# Reading a nanobody interface with superoxide dismutase, swap by swap

Target, superoxide dismutase from Actinomycetes (possibly one domain of it): MKGANEAAEQLAQAREKGDNAAIVLLEKNLAFNLGGHANHSIWWKNLSPDGGDKPQGELASALDQQFGGFDKFRDQFSAAASAVQGSGWAWLGYDTLGKRLLTFQMYDQQSNVPFGTVPLLGLDVFEHAYYLQYKNVKADYIKAFWNVVNWPDVQARFAAAVSKTPGLIFP

Starting nanobody (VHH): QVQLVESGGGLVQAGGSLRLSCAASGFDEIRFMKAWYRQAPGKEREWVAAILIPDGSTKYADSVKGRFTISRDNAKNTVYLQMNSLKPEDTAVYYCYVVTTPKYWGQGTQVTVSA

In silico complex, binder last:
């Protein structure tokens, strides 16, 4: 939140000066910082050293119905993560408008997000120097991710998303 | 061959400090998560601390927050657990854990904290 609060202050100052050219860049910076905070807050909860296995309950049923099974969902999610160019994320989300699960790529912390989608399970694939030194590092990273997924957390997020669909933006 | 070697355990008085190390060898150090667990006599193995490889973020069990610090030295393929303000209830075998395919556990290192 610190980066987002700082961006909001800079926006207020640019507004006071009437510097409309600067406002567009500050709004992008605000979106990046707010997105980064939200994404990493969710992702940290999405992970557990005791994680792995597969989902149960309503989430498992929805994955079966929407993707044809967990393995097909996993393959689709993994392909999305692998295909992110540069810095970004792969997400499983709940589309509150269409009332369905979907996967999507997010670029940076805020771009290419389907409107009205609640994030459920994310995988951070931001590029950093660590990736540049190791061929096939991304593939091994994605494979290992499935051993640390905290499915109880993802299941709770799915239940919350379904139950709050008609409300304010995810109150 | 993948090897996880813990070191740094021992006997220490309450209030003291120890630093555990877990050196990994035998594979590229592209790990999603590294963690420390501990098992006290007669109890289930419990999670203590974890570090995410991509961004270095750390997480701690409530019982050790503010006292223990997990860190990583990428050049040495090593993860550390700095344990400060040790209490008798911290007495346990401490295990290094690395998530790969398959998942790997170290052999463990004994930490004993005397009153």
């Amino acid at each position: 939140m610190k980066g987002a609060n700082e961006a909001a202050e800079q926006l207020a100052q640019a507004r006071e000066k009437g510097d409309n050219a600067a406002i567009v860049l500050l709004e992008k910076n605000l979106a990046f910082n707010l997105g980064g905070h939200a994404n990493h807050s969710i992702w940290w909860k999405n992970l557990s050293p005791d994680g792995g296995d597969k989902p149960q309950g309503e989430l498992a049923s929805a994955l079966d119905q929407q993707f044809g099974g967990f393995d097909k969902f996993r393959d689709q999610f993994s392909a999305a993560a692998s295909a992110v160019q540069g810095s970004g994320w792969a997400w499983l989300g709940y589309d509150t408008l269409g009332k369905r699960l979907l996967t999507f790529q997010m670029y940076d912390q805020q771009s290419n997000v389907p409107f009205g989608t609640v994030p459920l399970l994310g995988l951070d694939v931001f590029e950093h120097a660590y990736y540049l030194q190791y061929k096939n590092v991304k593939a091994d990273y994605i494979k290992a991710f499935w051993n640390v997924v905290n499915w109880p957390d993802v299941q709770a997020r799915f239940a919350a998303a379904v139950s709050k669909t008609p409300g304010l933006i995810f109150p | 061959q993948v090897q996880l070697v813990e070191s740094g355990g021992g006997l220490v008085q309450a209030g003291g400090s120890l630093r555990l190390s877990c050196a990994a060898s035998g594979f590229d150090e592209i790990r999603f998560m590294k963690a420390w667990y501990r098992q006290a006599p007669g109890k289930e193995r419990e999670w203590v601390a974890a570090i995410l490889i991509p961004d270095g973020s750390t997480k701690y069990a409530d019982s050790v927050k503010g006292r223990f610090t997990i860190s990583r030295d990428n050049a040495k393929n090593t993860v550390y657990l700095q344990m400060n303000s040790l209490k008798p209830e911290d007495t346990a075998v401490y295990y290094c854990y690395v998530v790969t395919t398959p998942k790997y556990w170290g052999q463990g290192t004994q930490v004993t904290v005397s009153a």

The site combined helical residues (including Trp43, Trp44, Tyr141, Ala144, Phe145, Asn147 and Val148), strand residues Leu123 and Asp124, and a loop from Leu47 to Gly51. In the starting design, the binder's Phe32 sat among the hydrophobic side chains, while its framework and CDR3 met the loop and Asn147.

Every structure and binding outcome here was computed, and none was measured. Numbering is sequential along each chain, with no antibody scheme. Swaps were always in the binder, made on the best design so far, the current lead.

## Trial 1: Leu52 to Val

With Leu52 swapped to Val, the binder was predicted to bind about as strongly as the starting design. In CDR2, leucine had rested against the target's Trp43, Trp44 and Leu47, whereas the shorter valine reached only Leu47. New hydrogen bonds from the binder's Phe32 and Lys59 may have compensated. Leu52 stayed.

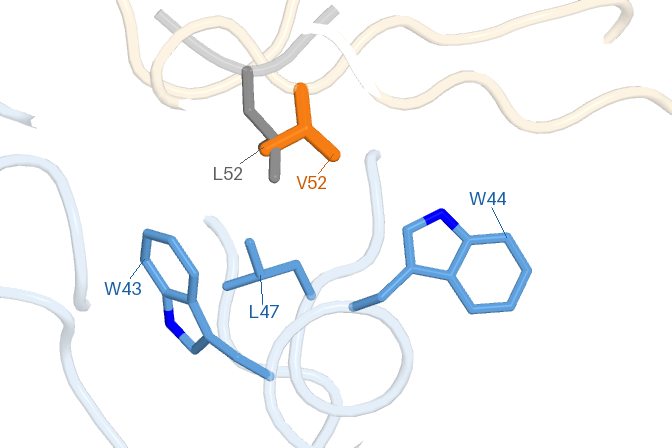
Leu52 to Val near Trp43, Trp44 and Leu47, with the old side chain gray, the new one orange and target residues blue. Here and below, any dashes link polar atoms that lie close in one sampled model; some don't hold up in repeat predictions, and the text doesn't count them.

## Trial 2: Ile30 to Val and Pro54 to Ile

With Ile30 to Val and Pro54 to Ile, the binder likely ranked alongside the current lead. In CDR1, Ile30 had leaned on the target's Tyr134 and Val137, but valine merely grazed Tyr141. In CDR2, position 54 traded the target's Tyr141 for Trp43. A loss and a gain could have cancelled, though the pair could not show that. Neither was kept.

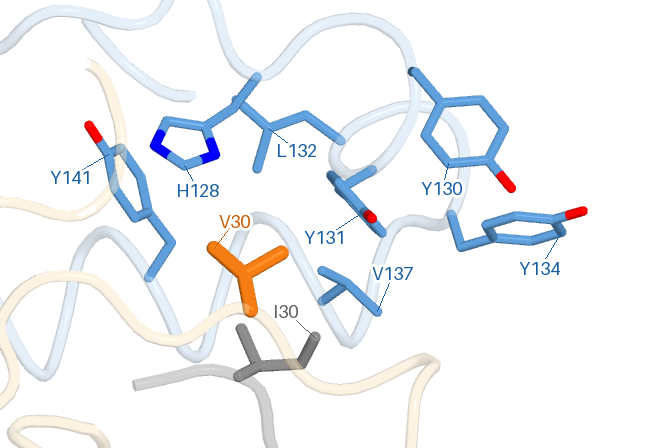
Ile30 to Val, with target residues including Tyr134, Val137 and Tyr141.

## Trial 3: Thr58 to Tyr

For Thr58 to Tyr, the predicted binding was essentially unchanged. Both side chains only brushed the target's Trp44, so this CDR2 position seemed too peripheral to use an aromatic ring. Contacts elsewhere shuffled without net benefit, and Thr58 remained.

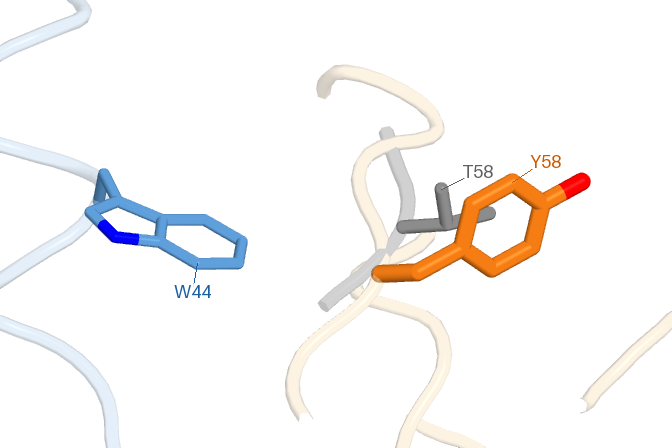
Thr58 to Tyr beside the target's Trp44.

## Trial 4: Arg31 to Gln and Pro54 to Ile

Swapping Arg31 to Gln and Pro54 to Ile gave a binder predicted to bind more strongly. Arg31 in CDR1 had no lasting partner, and glutamine just skimmed the target's Tyr134. Ile54 kept proline's contact with the target's Tyr141 and added Trp43 and Asp124. The binder's Ile30 also reached Tyr141, while Phe32 let go of Leu123.

A branched hydrophobic side chain plausibly suited the space between those aromatic rings. But Ile54 had also appeared in the neutral trial 2, so the credit belonged to the pair. Both swaps entered the current lead.

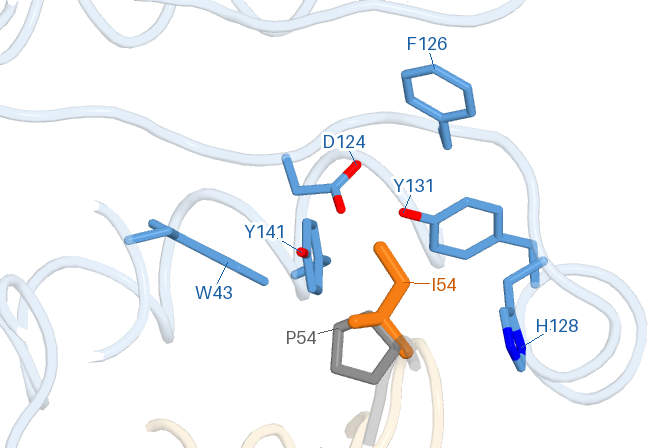
Pro54 to Ile, with target residues including Trp43, Asp124 and Tyr141.

## Trial 5: Asp55 to His

With Asp55 to His, the design probably stood level with the current lead. Asp55 in CDR2 had sat near the target's Asp124, an unfavorable pairing of negative charges. Histidine hydrogen-bonded to Asp124 and lay against Trp43 and Glu127. However, the binder's neighboring Ile54 lost Trp43 and Asp124, suggesting that the two positions competed for one surface. Asp55 was retained.

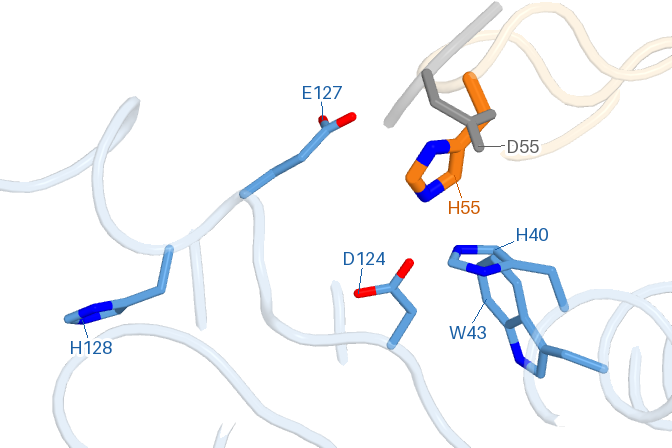
Asp55 to His, with target residues including Trp43, Asp124 and Glu127.

## Trial 6: Phe32 to Tyr and Leu52 to Tyr

The call on Phe32 to Tyr with Leu52 to Tyr was much weaker predicted binding. Phe32 had nestled among the target's Trp43, Leu47, Tyr141, Ala144, Phe145 and Val148, with Leu52 covering the adjoining tryptophans. The variant had no reliable modelled placement. Burying a hydroxyl at 32 or crowding a ring into 52 could each have been responsible, and both swaps were dropped.

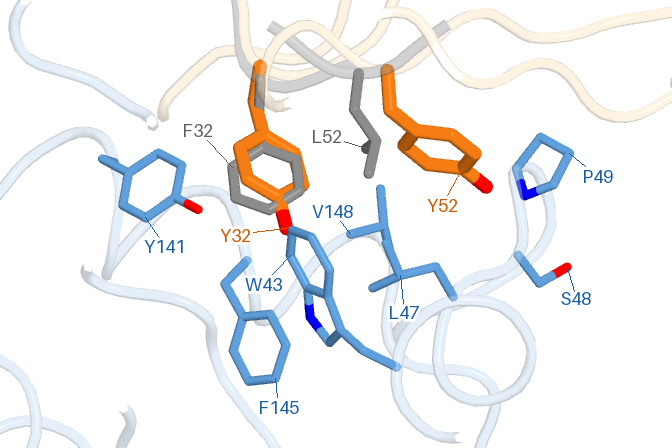
Phe32 to Tyr and Leu52 to Tyr, with target residues including Trp43, Leu47, Tyr141 and Phe145.

## Trial 7: Ile30 to Pro and Leu52 to Arg

Changing Ile30 to Pro and Leu52 to Arg was expected to make binding far weaker. Ile30 had been touching the target's Tyr134, Asp140 and Tyr141, and Leu52 its Trp43, Trp44 and Leu47. How the variant sat on the target was uncertain. Proline may have distorted CDR1, or arginine may have brought a charge into a greasy patch. Neither was carried forward.

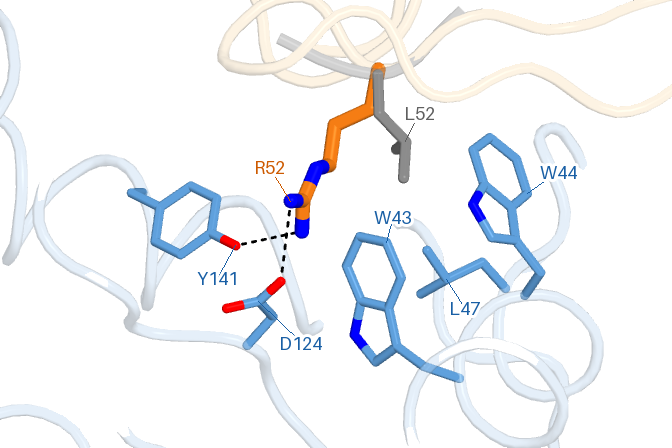
Leu52 to Arg, with target residues including Trp43, Trp44 and Leu47.

## Trial 8: Val99 to Trp

With Val99 to Trp, the binder likely fell far below the current lead. This CDR3 valine had fitted against the target's Asn147 and Val148, and with tryptophan no trustworthy binding arrangement emerged. The simplest inference was that a spot suited to a compact side chain had no room for an indole. Val99 stayed.

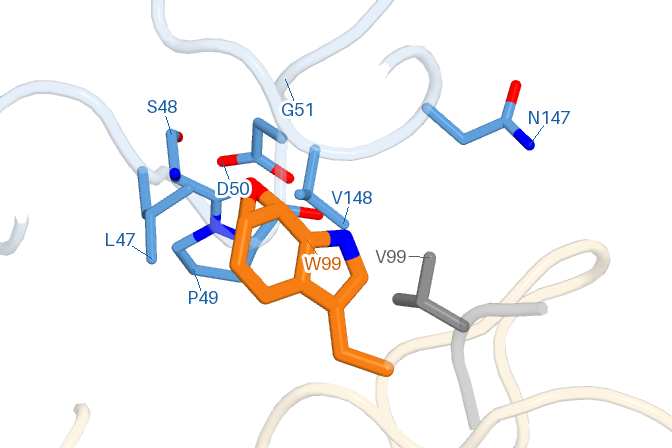
Val99 to Trp, with target residues including Pro49, Asn147 and Val148.

## Trial 9: Ala50 to Gly and Asp55 to Thr

For Ala50 to Gly with Asp55 to Thr, the prediction was weakened binding. Ala50 in CDR2 had made glancing contact with the target's Trp44 and Pro49, and Asp55 had faced Asp124. Threonine removed that like charge, yet the variant could not be placed with confidence. Glycine might have loosened the binder's strand, but the effects were not separable. Both were discarded.

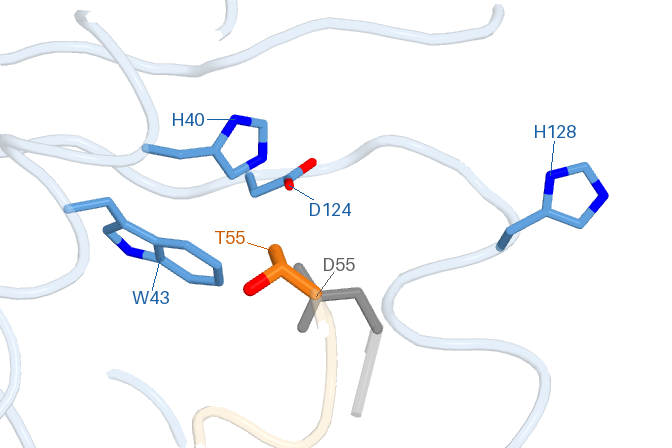
Asp55 to Thr near the target's His40, Trp43, Asp124 and His128.

## Trial 10: Leu52 to Pro

Replacing Leu52 with Pro was predicted to make the binder hold less strongly. Proline gave up the target's Trp43 and Trp44 and scarcely reached Leu47. The binder's Tyr97 also lost its hold on Pro49, although Ala50 gained contact there. Valine had shed the same tryptophans without a predicted penalty, so proline's backbone constraint or its poorer contact with Leu47 seemed the likelier cause. Leu52 remained.

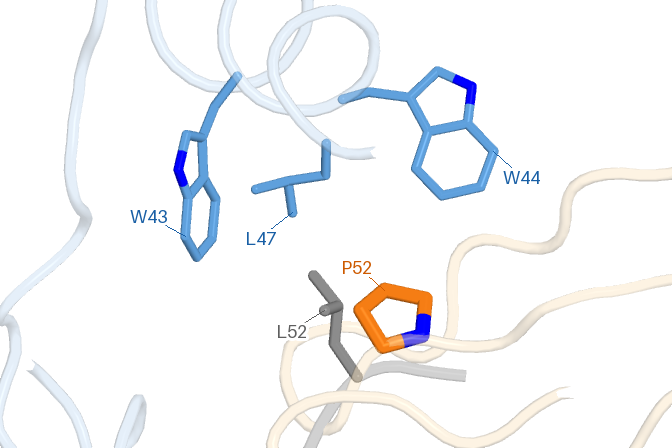
Leu52 to Pro beside the target's Trp43, Trp44 and Leu47.

## Trial 11: Glu29 to Ser

With Glu29 to Ser, the binder likely ranked above the current lead. The CDR1 glutamate had hovered at the edge of the target's Tyr134 and Asp140. Ser29 made a backbone hydrogen bond to Tyr134, and the binder's Phe32 regained Leu123. A small, neutral residue may have let the loop settle closer while removing a negative charge near Asp140. Ser29 joined the current lead.

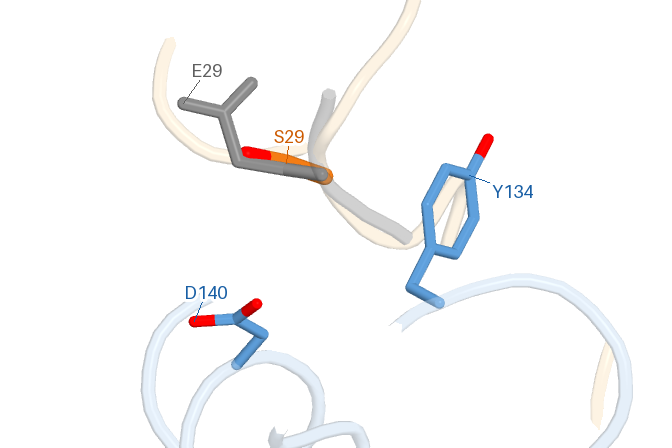
Glu29 to Ser near the target's Tyr134 and Asp140.

## Trial 12: Phe27 to Tyr

For Phe27 to Tyr, modelled binding came out weaker. Phe27 in CDR1 had only grazed the target's Tyr134, and tyrosine found no steady partner. Elsewhere, the binder's Met33 lost Val148 and Ile54 lost Asp124, while Lys59 and Thr101 gained hydrogen bonds. So faint a direct contact hardly explained the result, and Phe27 may instead have supported the loop's shape. It was left in place.

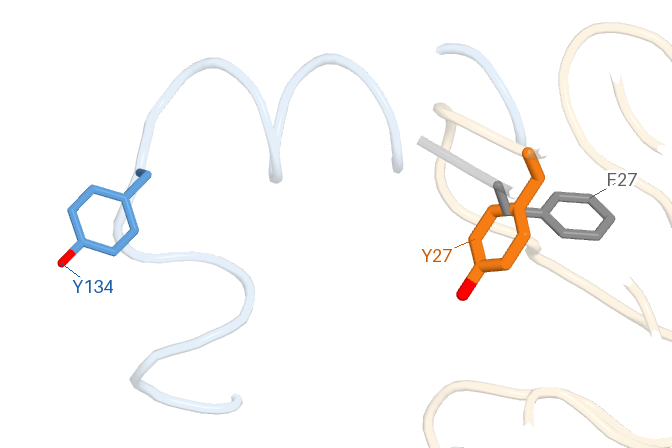
Phe27 to Tyr near the target's Tyr134.

## Trial 13: Phe27 to Leu and Ile30 to Leu

Swapping both Phe27 and Ile30 to Leu was expected to weaken binding. Leu27 lost the light touch on the target's Tyr134. Leu30 kept Tyr134 and Tyr141, exchanging Tyr130 for Val137 and Asp140. The binder's Ile54 again left Asp124, and Ser57 lost a hydrogen bond to Trp44. This fitted a structural role for Phe27, though Leu30 could have contributed. Neither was adopted.

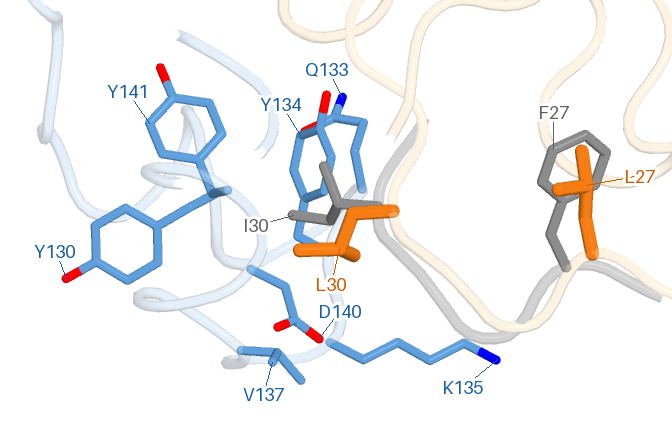
Phe27 to Leu and Ile30 to Leu, with target residues including Tyr130, Tyr134, Val137 and Tyr141.

## Trial 14: Lys59 to Ile and Val99 to Trp

With Lys59 to Ile and Val99 to Trp, the design probably ranked far beneath the current lead. Lys59 in CDR2 had lain against the target's Trp44, and Val99 against Asn147 and Val148. The variant's position on the target was unresolved. Trp99 alone had done much the same in trial 8, so little could be learned about Ile59. Both were dropped.

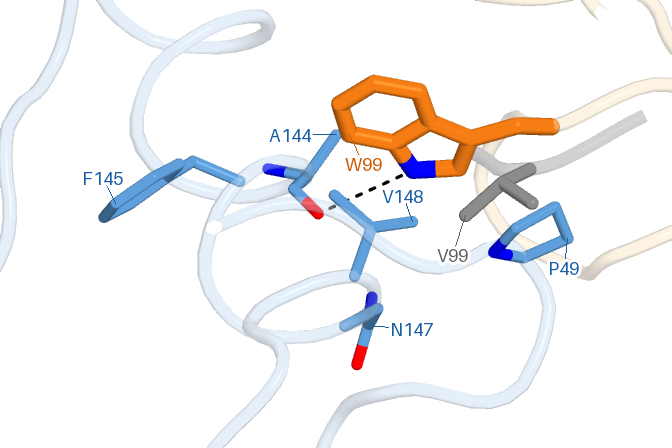
Val99 to Trp, with target residues including Ala144, Asn147 and Val148.

## Trial 15: Met33 to Leu and Lys59 to Tyr

The predicted effect of Met33 to Leu with Lys59 to Tyr was weaker binding. Met33 in CDR1 had stretched across the target's Trp44, Leu47, Ser48, Pro49 and Val148, but leucine only brushed Trp44 and Leu47. Tyr59 preserved the Trp44 contact, while the binder's Leu52 and Ser57 lost theirs. Flexible methionine may have followed this uneven surface better than branched leucine, though Tyr59 could have shared the blame. The current lead stood.

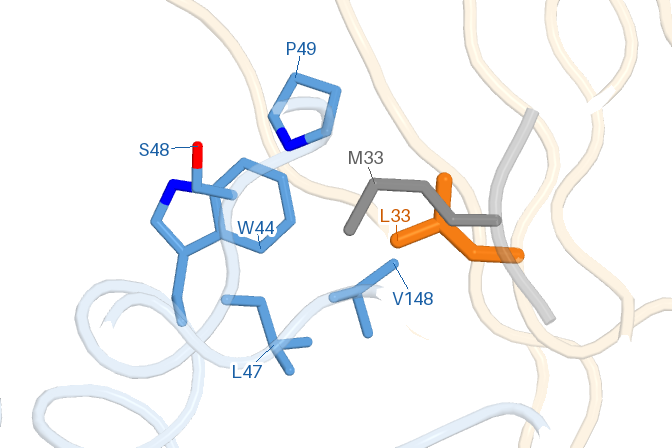
Met33 to Leu among the target's Trp44, Leu47, Ser48, Pro49 and Val148.

## Trial 16: Lys103 to Asp

With Lys103 changed to Asp, the binder was predicted to bind much less strongly. The CDR3 lysine had hydrogen-bonded to the backbone of the target's Gly51 and Asn147 and rested along Asn147. Aspartate kept no stable contact, and the binder's Tyr97 lost its hydrogen bond to Pro49. Short and negative, aspartate presumably could neither reach nor donate to those carbonyls, and the target's nearby Asp50 may have repelled it. Lys103 stayed.

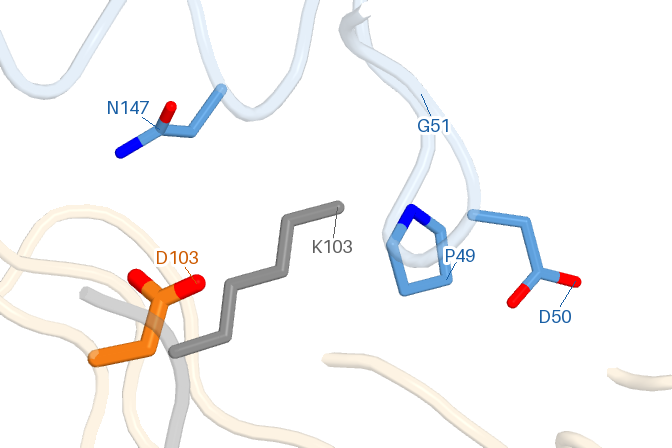
Lys103 to Asp near the target's Pro49, Asp50, Gly51 and Asn147.

## Trial 17: Ala50 to Ile

With Ala50 to Ile, the design likely moved ahead of the current lead. Where alanine had only skimmed the target's Trp44 and Pro49, isoleucine pressed against both, apparently filling a hydrophobic gap. The binder's Tyr37 and Thr101 gained hydrogen bonds to Pro49 and Asn147 respectively, and Ile53 reached Tyr141. Met33 gave up Leu47 and Ser48, and Ser57 its bond to Trp44. Ile50 was carried forward.

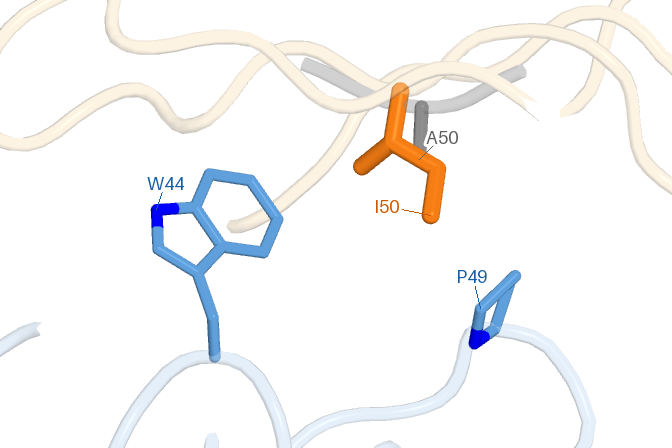
Ala50 to Ile beside the target's Trp44 and Pro49.

## Trial 18: Tyr97 to Arg

For Tyr97 to Arg, the computed call was greatly weakened binding. This CDR3 tyrosine had lain against the target's Pro49 and hydrogen-bonded to its backbone. Arginine kept that bond and added a salt bridge to Asp50, but lost the ring contact. The binder's Tyr37 and Thr101 lost hydrogen bonds, and Ile53 left Tyr141. The salt bridge perhaps could not repay that wider disturbance and the cost of dehydrating its charges. Tyr97 was retained.

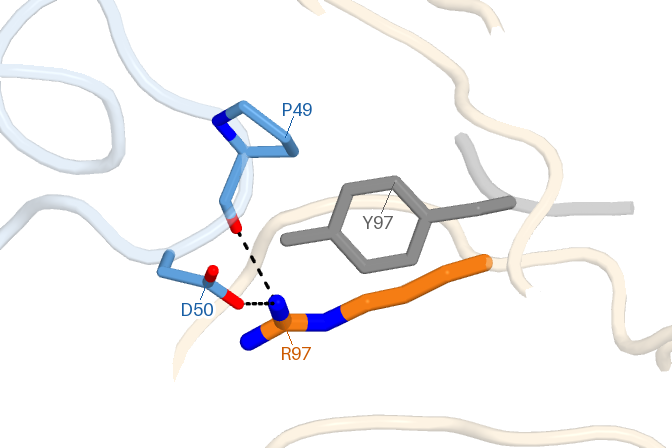
Tyr97 to Arg near the target's Pro49 and Asp50.

## The resulting design

The overall best came from trial 17 and carried Glu29 to Ser, Arg31 to Gln, Ala50 to Ile and Pro54 to Ile. It was predicted to bind far better than the start, with a confidently modelled interface.

Final sequence: QVQLVESGGGLVQAGGSLRLSCAASGFDSIQFMKAWYRQAPGKEREWVAIILIIDGSTKYADSVKGRFTISRDNAKNTVYLQMNSLKPEDTAVYYCYVVTTPKYWGQGTQVTVSA

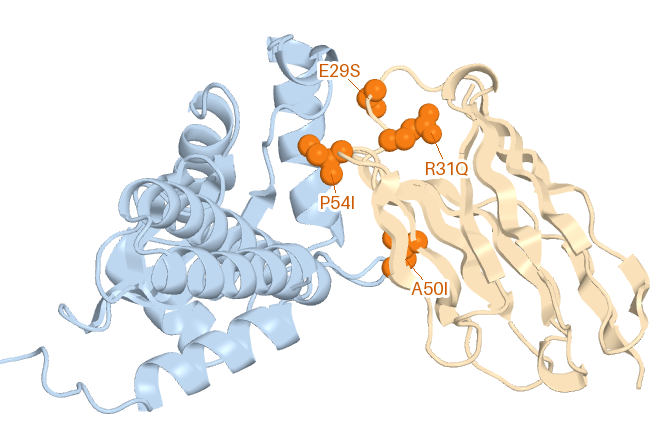
The whole final complex, with the target pale blue, the binder pale orange and side chains that differ from the start as orange spheres.

## What the predictions favor for this target

The predictions favored hydrophobic side chains at the center. The binder's Phe32 sat in the pocket around the target's Trp43, Leu47, Tyr141 and Phe145, although it was never swapped alone. Around it, Ile50 met Trp44 and Pro49, Leu52 covered the tryptophans (valine was tolerated), and Ile54, gained together with Gln31, spanned Trp43 and Tyr141. Ile30 lay against Tyr141, and flexible Met33 linked Pro49 with Val148.

The target's loop and Asn147 favored hydrogen-bonding partners: the binder's aromatic Tyr37 and Tyr97, the backbone of Thr100 and Thr101, and a long donor in Lys103. At the CDR1 edge, small, neutral Ser29 beat glutamate, though its bond to Tyr134 was not evident in the final model.

The single swaps to avoid were Trp at 99, Asp at 103, Arg at 97, Pro at 52 and Tyr at 27. Tyr at 32, Pro at 30, Tyr or Arg at 52, Gly at 50 and Leu at 33 were suspect only as members of pairs. Neither relieving the like charges at 55 nor adding a salt bridge at 97 improved predicted binding, so a new polar contact is best judged alongside the contacts it displaces.